Student: The target is a DUF6970 domain-containing protein from Hymenobacter: MKRTLTLIMLGTLGLNACKKDEVTEDIPGCITQEVEAFTVNSTCKTTGLTTGASVKQYRFQNDLVYVFDEGSCQAGFSLVYNQKCEGIGSLGGFAGSTKINGESFSKAEFMRTIWQN

The starting binder is a nanobody, numbered sequentially along its chain: EVQLVESGGGLVQAGDSLRLSCTASGRTFNLYLVAWFRQAPGKEREFVSVIIIHVGITDYADSVRGRFSISADSAKNTVYLQMNSLKPEDTAVYYCAVRLSWGRRGGVKVNNKLHWGQGTQVTVSS

This is the structural model for those sequences.
Amino acid sequence: MKRTLTLIMLGTLGLNACKKDEVTEDIPGCITQEVEAFTVNSTCKTTGLTTGASVKQYRFQNDLVYVFDEGSCQAGFSLVYNQKCEGIGSLGGFAGSTKINGESFSKAEFMRTIWQN
Amino acid sequence: EVQLVESGGGLVQAGDSLRLSCTASGRTFNLYLVAWFRQAPGKEREFVSVIIIHVGITDYADSVRGRFSISADSAKNTVYLQMNSLKPEDTAVYYCAVRLSWGRRGGVKVNNKLHWGQGTQVTVSS
Repeated sequence: MKRTLTLIMLGTLGLNACKKDEVTEDIPGCITQEVEAFTVNSTCKTTGLTTGASVKQYRFQNDLVYVFDEGSCQAGFSLVYNQKCEGIGSLGGFAGSTKINGESFSKAEFMRTIWQN
Repeated sequence: EVQLVESGGGLVQAGDSLRLSCTASGRTFNLYLVAWFRQAPGKEREFVSVIIIHVGITDYADSVRGRFSISADSAKNTVYLQMNSLKPEDTAVYYCAVRLSWGRRGGVKVNNKLHWGQGTQVTVSS
């Protein structure tokens, strides 16, 4: 986020993120290991009309979760892990699933991209 | 080439239980995910249940949630579908479909292709 000028066409800008972030939202080591394994196995790369595989962090049901998305080269399957690296559900795929723990994942707040192919 | 052997189908009465099995045989690969589909006469094939083997994540169609349970014995390349409280509406040919993984452990490659079994008939009479 730019703090000043993205709005010079529209005004001034300040960044809302003046906090120290280097220690507040550390990714669990077990998630880092899962990302490493996922990247080795993931061949779907972002191209013109193809969205590649990715790992993204969300806030959902007052917890941080990690969505391991196969990308559009495949069946569109995403696995969802919690902070303890437990698989808590899947999205898309054959069922076209949209819910985790009985609640629509559309309510999840995107936090950041951990890895993108 | 993978071969899938489905078993456990049959004729039962409403309220009964059945357990279907799907065993994959072949060389140098493991199951990555196993799904069950079913097709009733005159209807399109529909999703029933899926398990993603390495993480144990399961999912179900709403019509079977709470009655059916999917589980795996990955050492035997076999997946089970426990079907409880069967209804006449569950009458169908049940197919297992698999995506495979292969390569060395730790560097597993995942196959994008679904491999289908021949199907097993489940008939539930009222």

How does it sit?

Tutor: All structures and binding effects here are computed, and none is measured. The binder's Leu33 in CDR1 and Ile52, Val55 and Ile57 in CDR2 cover a strand surface that includes the target's Phe77, Leu79 and Tyr81. Binder residues Ala35, Phe37, Phe47 and Leu114 gather around the target's loop residue Phe94. In CDR3, Arg99 forms a salt bridge with the target's Glu70, and the Val108 backbone hydrogen-bonds to Asn41 on a target helix.

Student: Each trial modifies the best design so far, the parent. Would Gly107Leu + Val108Thr disrupt binding?

Tutor: No, predicted binding improves, so both mutations carry forward. In CDR3, Leu107 finds no steady contact, while Thr108 keeps the backbone bond to the target's Asn41. The binder gains hydrogen bonds from Val110 to that asparagine and from His54 to the target's Tyr81. The benefit may be indirect, and neither mutation can be credited alone.

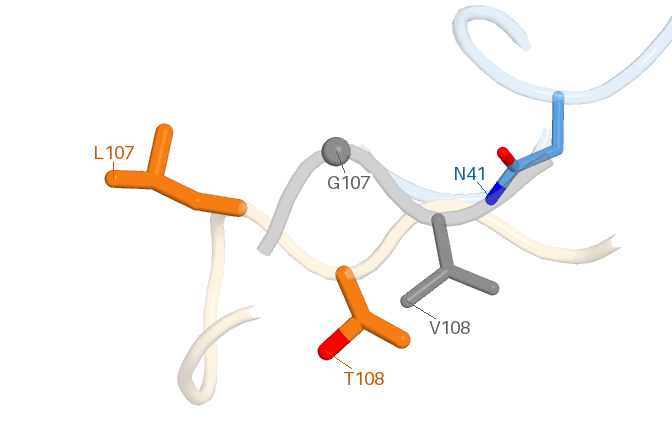
Gly107Leu + Val108Thr near the target's Asn41, with old side chains gray, new ones orange and target residues blue. In every panel, a dashed line is a polar contact in that particular model; the text goes by what most predictions agree on, which may be fewer bonds.

Student: His54Glu + Asn112His: keep or toss?

Tutor: Toss; predicted binding is far worse. In the parent, CDR2's His54 hydrogen-bonds to the target's Tyr81, and CDR3's Asn112 to its Thr43. The variant cannot be placed reliably, so losing either bond is only a possible explanation.

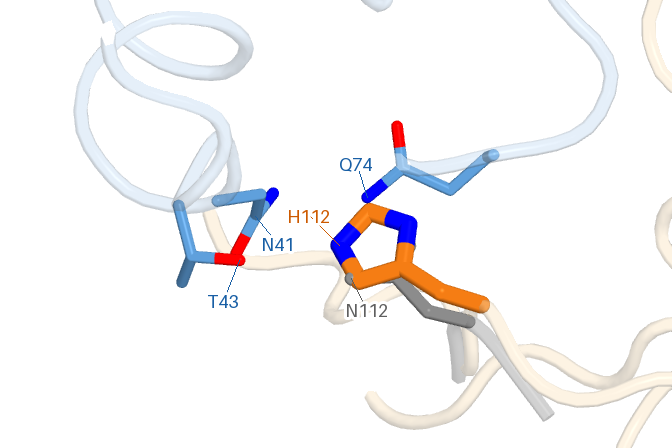
Asn112His beside the target's Asn41, Thr43 and Gln74.

Student: Does Leu33Ala + His54Trp + Lys109His weaken the interaction?

Tutor: Yes, severely in the prediction, leaving no trustworthy binding arrangement. The parent's Leu33 and Lys109 only graze the target's Phe94 and Asn41, respectively. Bulky tryptophan may not reproduce His54's bond to the target's Tyr81, but the three effects are inseparable.

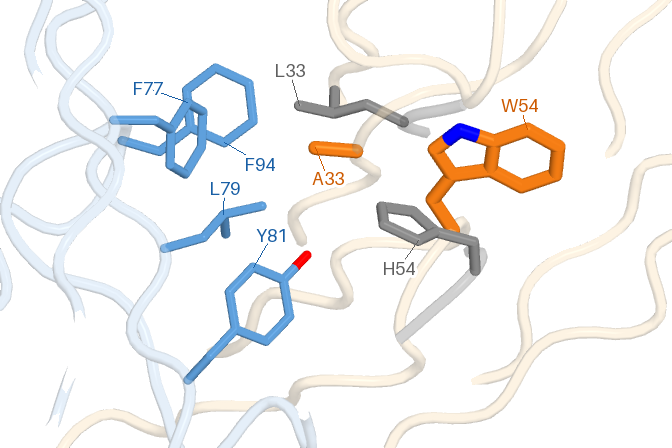
Leu33Ala and His54Trp with the target's Phe77, Leu79, Tyr81 and Phe94.

Student: Is binding impaired by Tyr32Leu?

Tutor: Yes, it is predicted to be badly impaired, with the binder's position uncertain. Tyr32 only brushes the target's Leu79, so contacts don't explain this. Its ring might support the shape of CDR1.

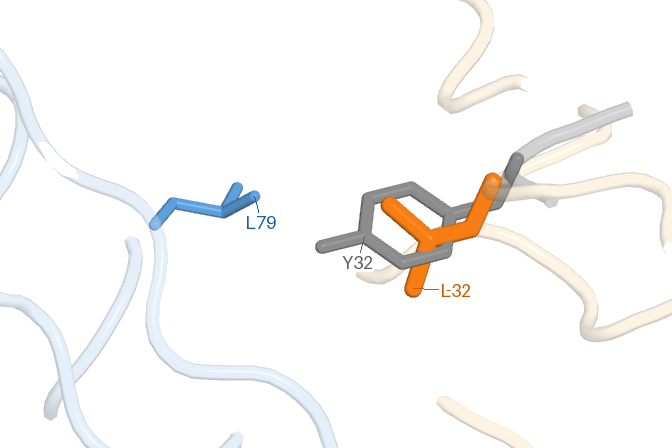
Tyr32Leu near the target's Leu79.

Student: Would Ile57Gln disrupt binding?

Tutor: Yes, the expected loss is large, and no convincing complex emerges. Ile57 in CDR2 lies against the target's Gly87 and Gly89. Glycines let a neighbor approach the backbone closely, and a longer, polar glutamine probably fits that surface poorly.

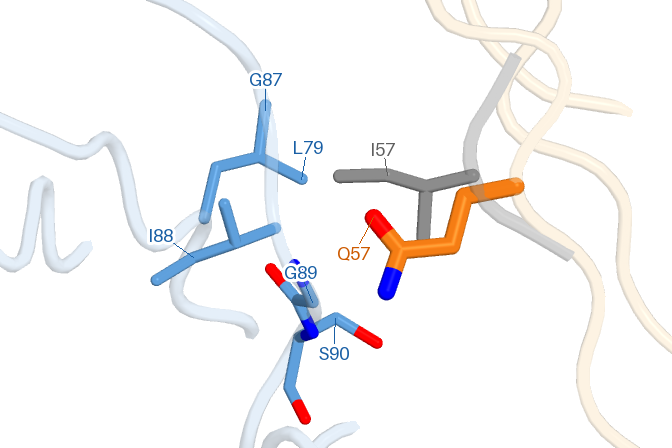
Ile57Gln beside the target's Leu79 and Gly87 through Ser90.

Student: And Ile57Val, keep or toss?

Tutor: Keep; predicted binding improves, making this the parent. Val57 retains both glycine contacts and also meets the target's Leu79, as does the binder's Val55. Valine is branched and nonpolar like isoleucine but a carbon smaller, which may let CDR2 settle more snugly.

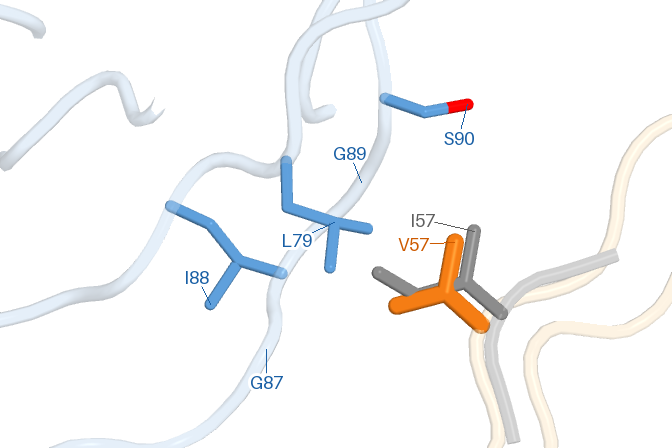
Ile57Val beside the target's Leu79 and Gly87 through Ser90.

Student: Does Arg99Ser + Arg105Asn + Val110Leu weaken the interaction?

Tutor: Yes, the modelled interaction is much weaker. CDR3 loses salt bridges from Arg99 to the target's Glu70 and from Arg105 to its Glu34, though Asn105 still hydrogen-bonds to the latter. Leu110 also gives up valine's contacts with the target's Asn41. Removing positive charges opposite acidic residues plausibly contributes.

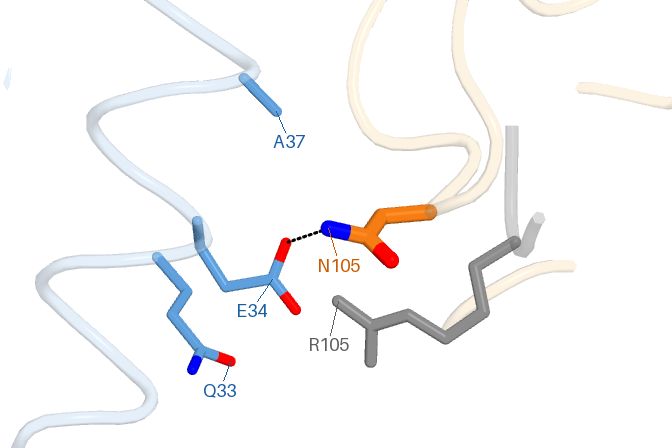
Arg105Asn with the target's Gln33, Glu34 and Ala37.

Student: Is binding impaired by Val57Gly + Leu114Trp?

Tutor: Yes, heavily, according to a prediction that leaves the placement unresolved. Glycine removes the side chain covering the target's Leu79, Gly87 and Gly89. Tryptophan adds bulk where CDR3's Leu114 just skims the target's Phe94. Either could be responsible.

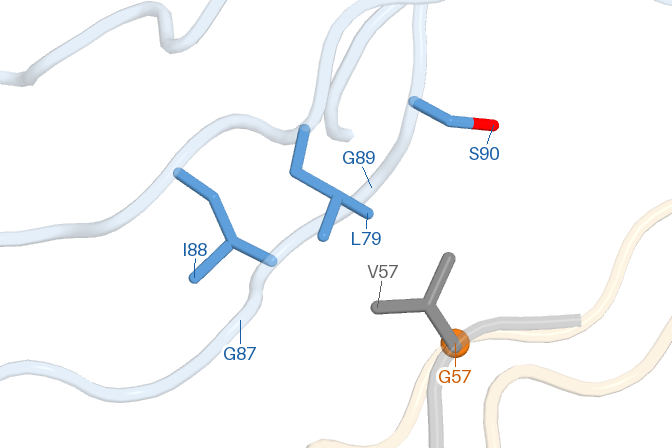
Val57Gly, laid onto the parent's pose, by the target's Leu79 and Gly87 through Ser90.

Student: Would Val55Gly + Val57Ala + Arg99Lys disrupt binding?

Tutor: Yes, computed binding drops sharply, with no dependable pose. Trimming both valines removes nonpolar surface from over the target's Leu79, Tyr81 and glycines. Lysine keeps the charge but may not match arginine's reach to the target's Glu70.

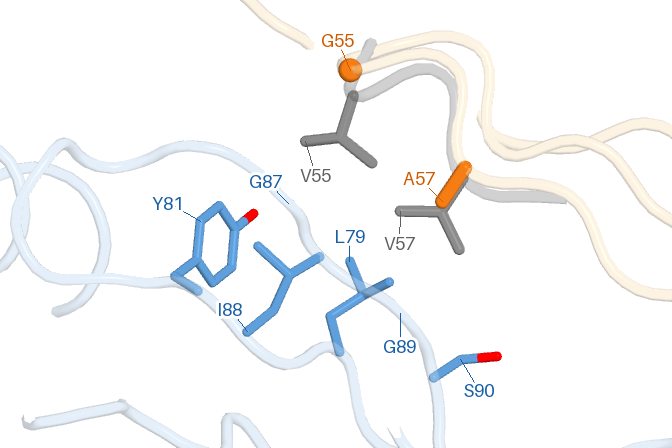
Val55Gly and Val57Ala, laid onto the parent's pose, near the target's Leu79, Tyr81 and Gly87 through Ser90.

Student: Arg105Gly + Gly106Asp + Leu107Pro: keep or toss?

Tutor: Toss; predicted binding worsens. Gly105 loses the salt bridge to the target's Glu34, and Asp106 finds no lasting partner. Pro107 touches the target's Val40, but the backbone bonds from binder positions 107 and 110 to the target's Asn41 disappear. Proline lacks an amide hydrogen and restricts the backbone, which may contribute.

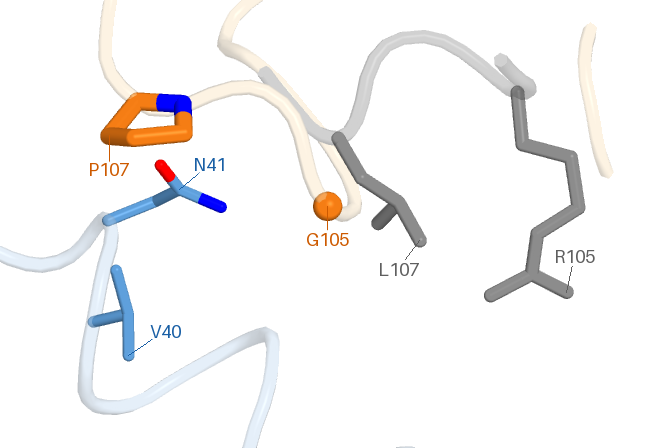
Arg105Gly and Leu107Pro with the target's Val40 and Asn41, the old binder laid onto the new pose.

Student: Does Arg99Tyr weaken the interaction?

Tutor: Yes, it is predicted to weaken. The salt bridge to the target's Glu70 gives way to a glancing contact with its Phe94, and new CDR3 packing on the target helix doesn't compensate. This lone mutation suggests that the charge pair matters.

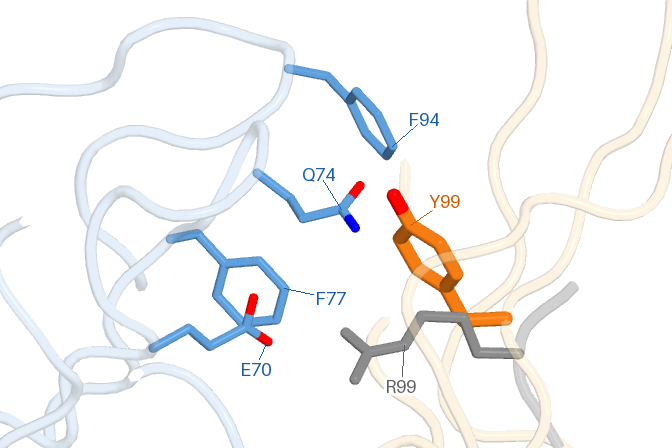
Arg99Tyr among the target's Glu70, Gln74, Phe77 and Phe94.

Student: Is binding impaired by Leu33Asn + Ile52Asn?

Tutor: Yes, greatly in the model, which yields no credible placement. Both original residues rest on the target's Phe77, and Ile52 also on its Leu79. Burying polar amides against those greasy side chains would probably cost hydrogen bonds to water without replacing them.

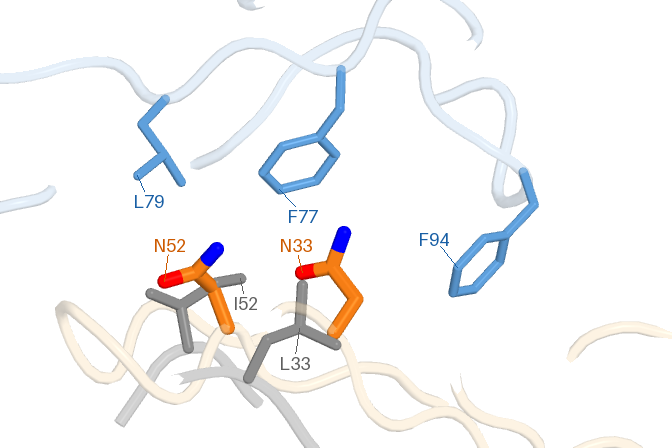
Leu33Asn + Ile52Asn near the target's Phe77, Leu79 and Phe94.

Student: Would Leu31Arg + Ser101Met + Arg104Tyr disrupt binding?

Tutor: No, predicted binding is greatly enhanced, and this becomes the parent. None of the replaced residues had a steady contact. Now Arg31 in CDR1 forms a salt bridge with the target's Glu34, Met101 grazes its Phe77 and Leu79, and Tyr104 stays unengaged. The pose shifts, with the binder's Trp102 gaining a hydrogen bond to the target's Glu34 and packing against its Ala37. A better grip on the helix is a plausible reason, though no single mutation is isolated.

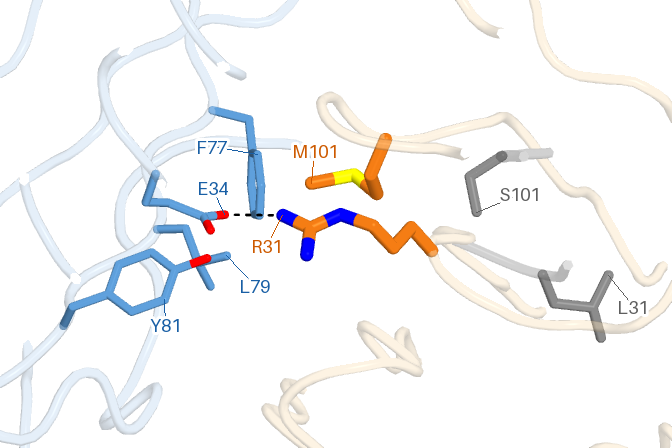
Leu31Arg and Ser101Met with the target's Glu34, Phe77, Leu79 and Tyr81, the old binder laid onto the new pose.

Student: Asp59Tyr + Trp102Tyr: keep or toss?

Tutor: Toss; expected binding is far worse. Trp102 spans the target's helix and its Phe68, Glu70 and Leu79. Tyr102 keeps part of the helix contact and hydrogen-bonds to the target's Tyr81, but loses that wider reach, perhaps because its ring is smaller. In CDR2, Tyr59 trades aspartate's hydrogen bond to the target's Ser97 for one to its Ser90 backbone, and may share the blame.

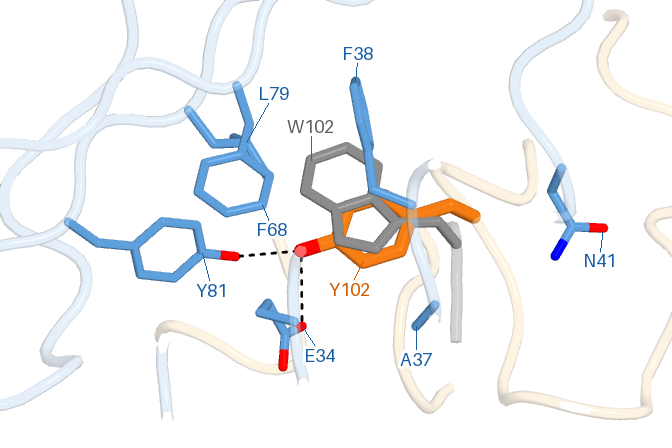
Trp102Tyr among the target's Glu34, Ala37, Phe38, Asn41, Phe68, Leu79 and Tyr81.

Student: Does Ile52Pro + His54Tyr + Arg99Lys weaken the interaction?

Tutor: Yes, drastically by prediction, and the binding geometry is undetermined. These residues normally supply packing on the target's Phe77 and Leu79, a hydrogen bond to its Tyr81 and a salt bridge to its Glu70. Proline could also distort CDR2.

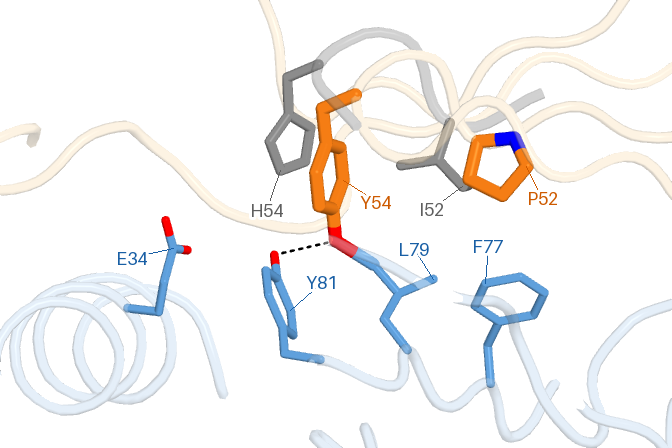
Ile52Pro and His54Tyr near the target's Glu34, Phe77, Leu79 and Tyr81.

Student: Is binding impaired by Thr28Asn + Val57Ile + Gly103Ser?

Tutor: Yes, the computed impairment is large. Position 28 in CDR1 has no steady contact either way, and Ile57 keeps valine's partners. Ser103 loses glycine's backbone bond to the target's Asn41, while the binder's Arg31 loses its salt bridge. Serine may alter the CDR3 turn, but isoleucine has already fared worse than valine at 57.

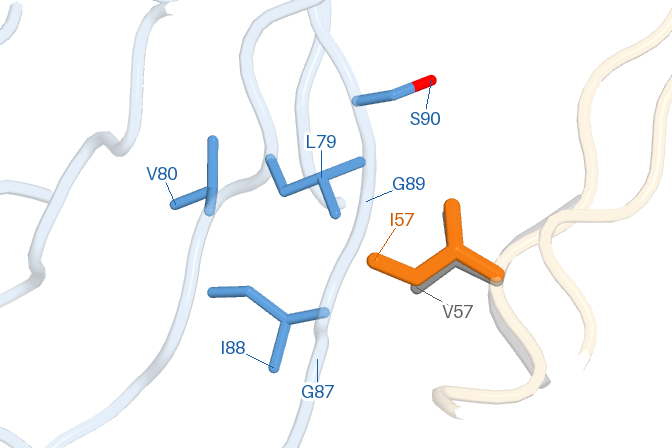
Val57Ile beside the target's Leu79, Val80 and Gly87 through Ser90.

Student: Would Arg31Glu + Val57Pro + Leu107Ile disrupt binding?

Tutor: Yes, predicted binding falls steeply, without a reliable pose. Glu31 puts a negative charge where arginine pairs with the target's Glu34, inviting repulsion. Proline might bend CDR2 away from the target's glycines, and isoleucine might disturb position 107's backbone bond to the target's Asn41.

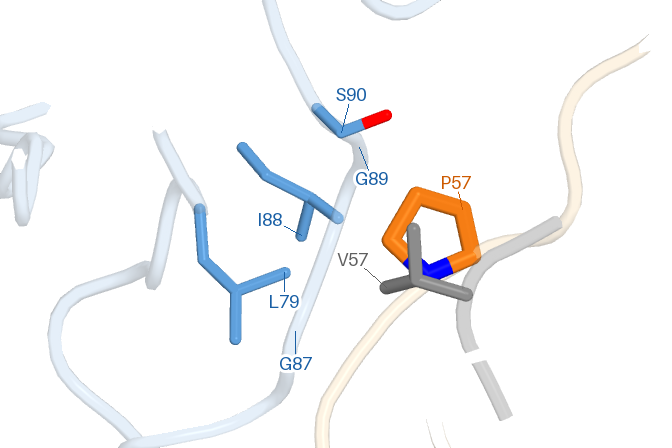
Val57Pro, laid onto the parent's pose, by the target's Leu79 and Gly87 through Ser90.

Student: Ile52Leu + Gly103Ser + Leu107Gly: keep or toss?

Tutor: Toss; modelled binding is much worse. Leu52 still meets the target's Phe77 and Leu79, and here Ser103 keeps the backbone bond to its Asn41. Gly107 loses its own bond to that residue, perhaps through added flexibility. These modest contact changes don't fully explain so large a drop.

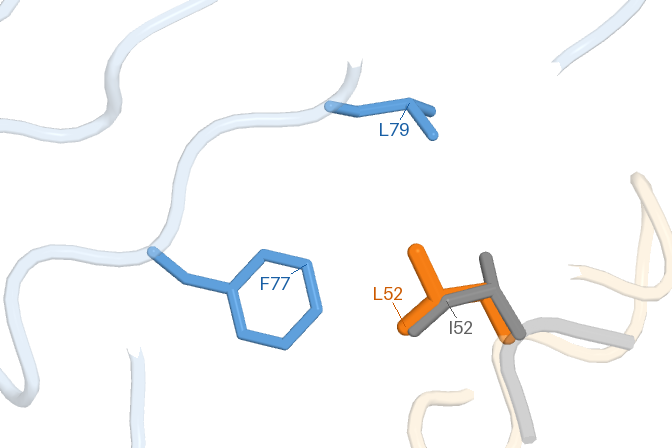
Ile52Leu against the target's Phe77 and Leu79.

Student: Which design is best overall?

Tutor: The one carrying Leu31Arg + Ile57Val + Ser101Met + Arg104Tyr + Gly107Leu + Val108Thr. It is predicted to bind far better than the start, with a confidently modelled interface. Its sequence is: EVQLVESGGGLVQAGDSLRLSCTASGRTFNRYLVAWFRQAPGKEREFVSVIIIHVGVTDYADSVRGRFSISADSAKNTVYLQMNSLKPEDTAVYYCAVRLMWGYRGLTKVNNKLHWGQGTQVTVSS

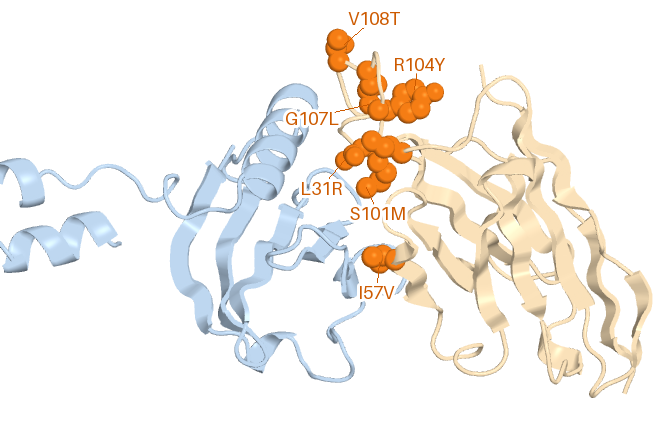
The final complex, with the target pale blue, the binder pale orange and side chains that differ from the start as orange spheres.

Student: What does this target want from a binder?

Tutor: The predictions favor nonpolar CDR2 side chains over the target's strands: Ile52 on Phe77 and Leu79, Val55 on Leu79 and Tyr81, and compact Val57 against the glycines. Nearby, the binder's His54 and Asp59 hydrogen-bond to the target's Tyr81 and Ser97, while its Phe37, Phe47 and Leu114 enclose the target's Phe94.

They also favor arginines at binder positions 31 and 99, facing the target's Glu34 and Glu70, and a broad tryptophan at 102 bridging helix and strands. CDR3 should offer backbone hydrogen bonds to the target's Asn41, here from Gly103, Leu107 and Val110.

Single mutations argue against glutamine at 57, tyrosine at 99 and leucine at 32. With less certainty, since the mutations come in groups, the predictions discourage polar or very small replacements in the nonpolar patch, prolines in the contacting loops, serine at 103 and a negative charge facing the target's Glu34.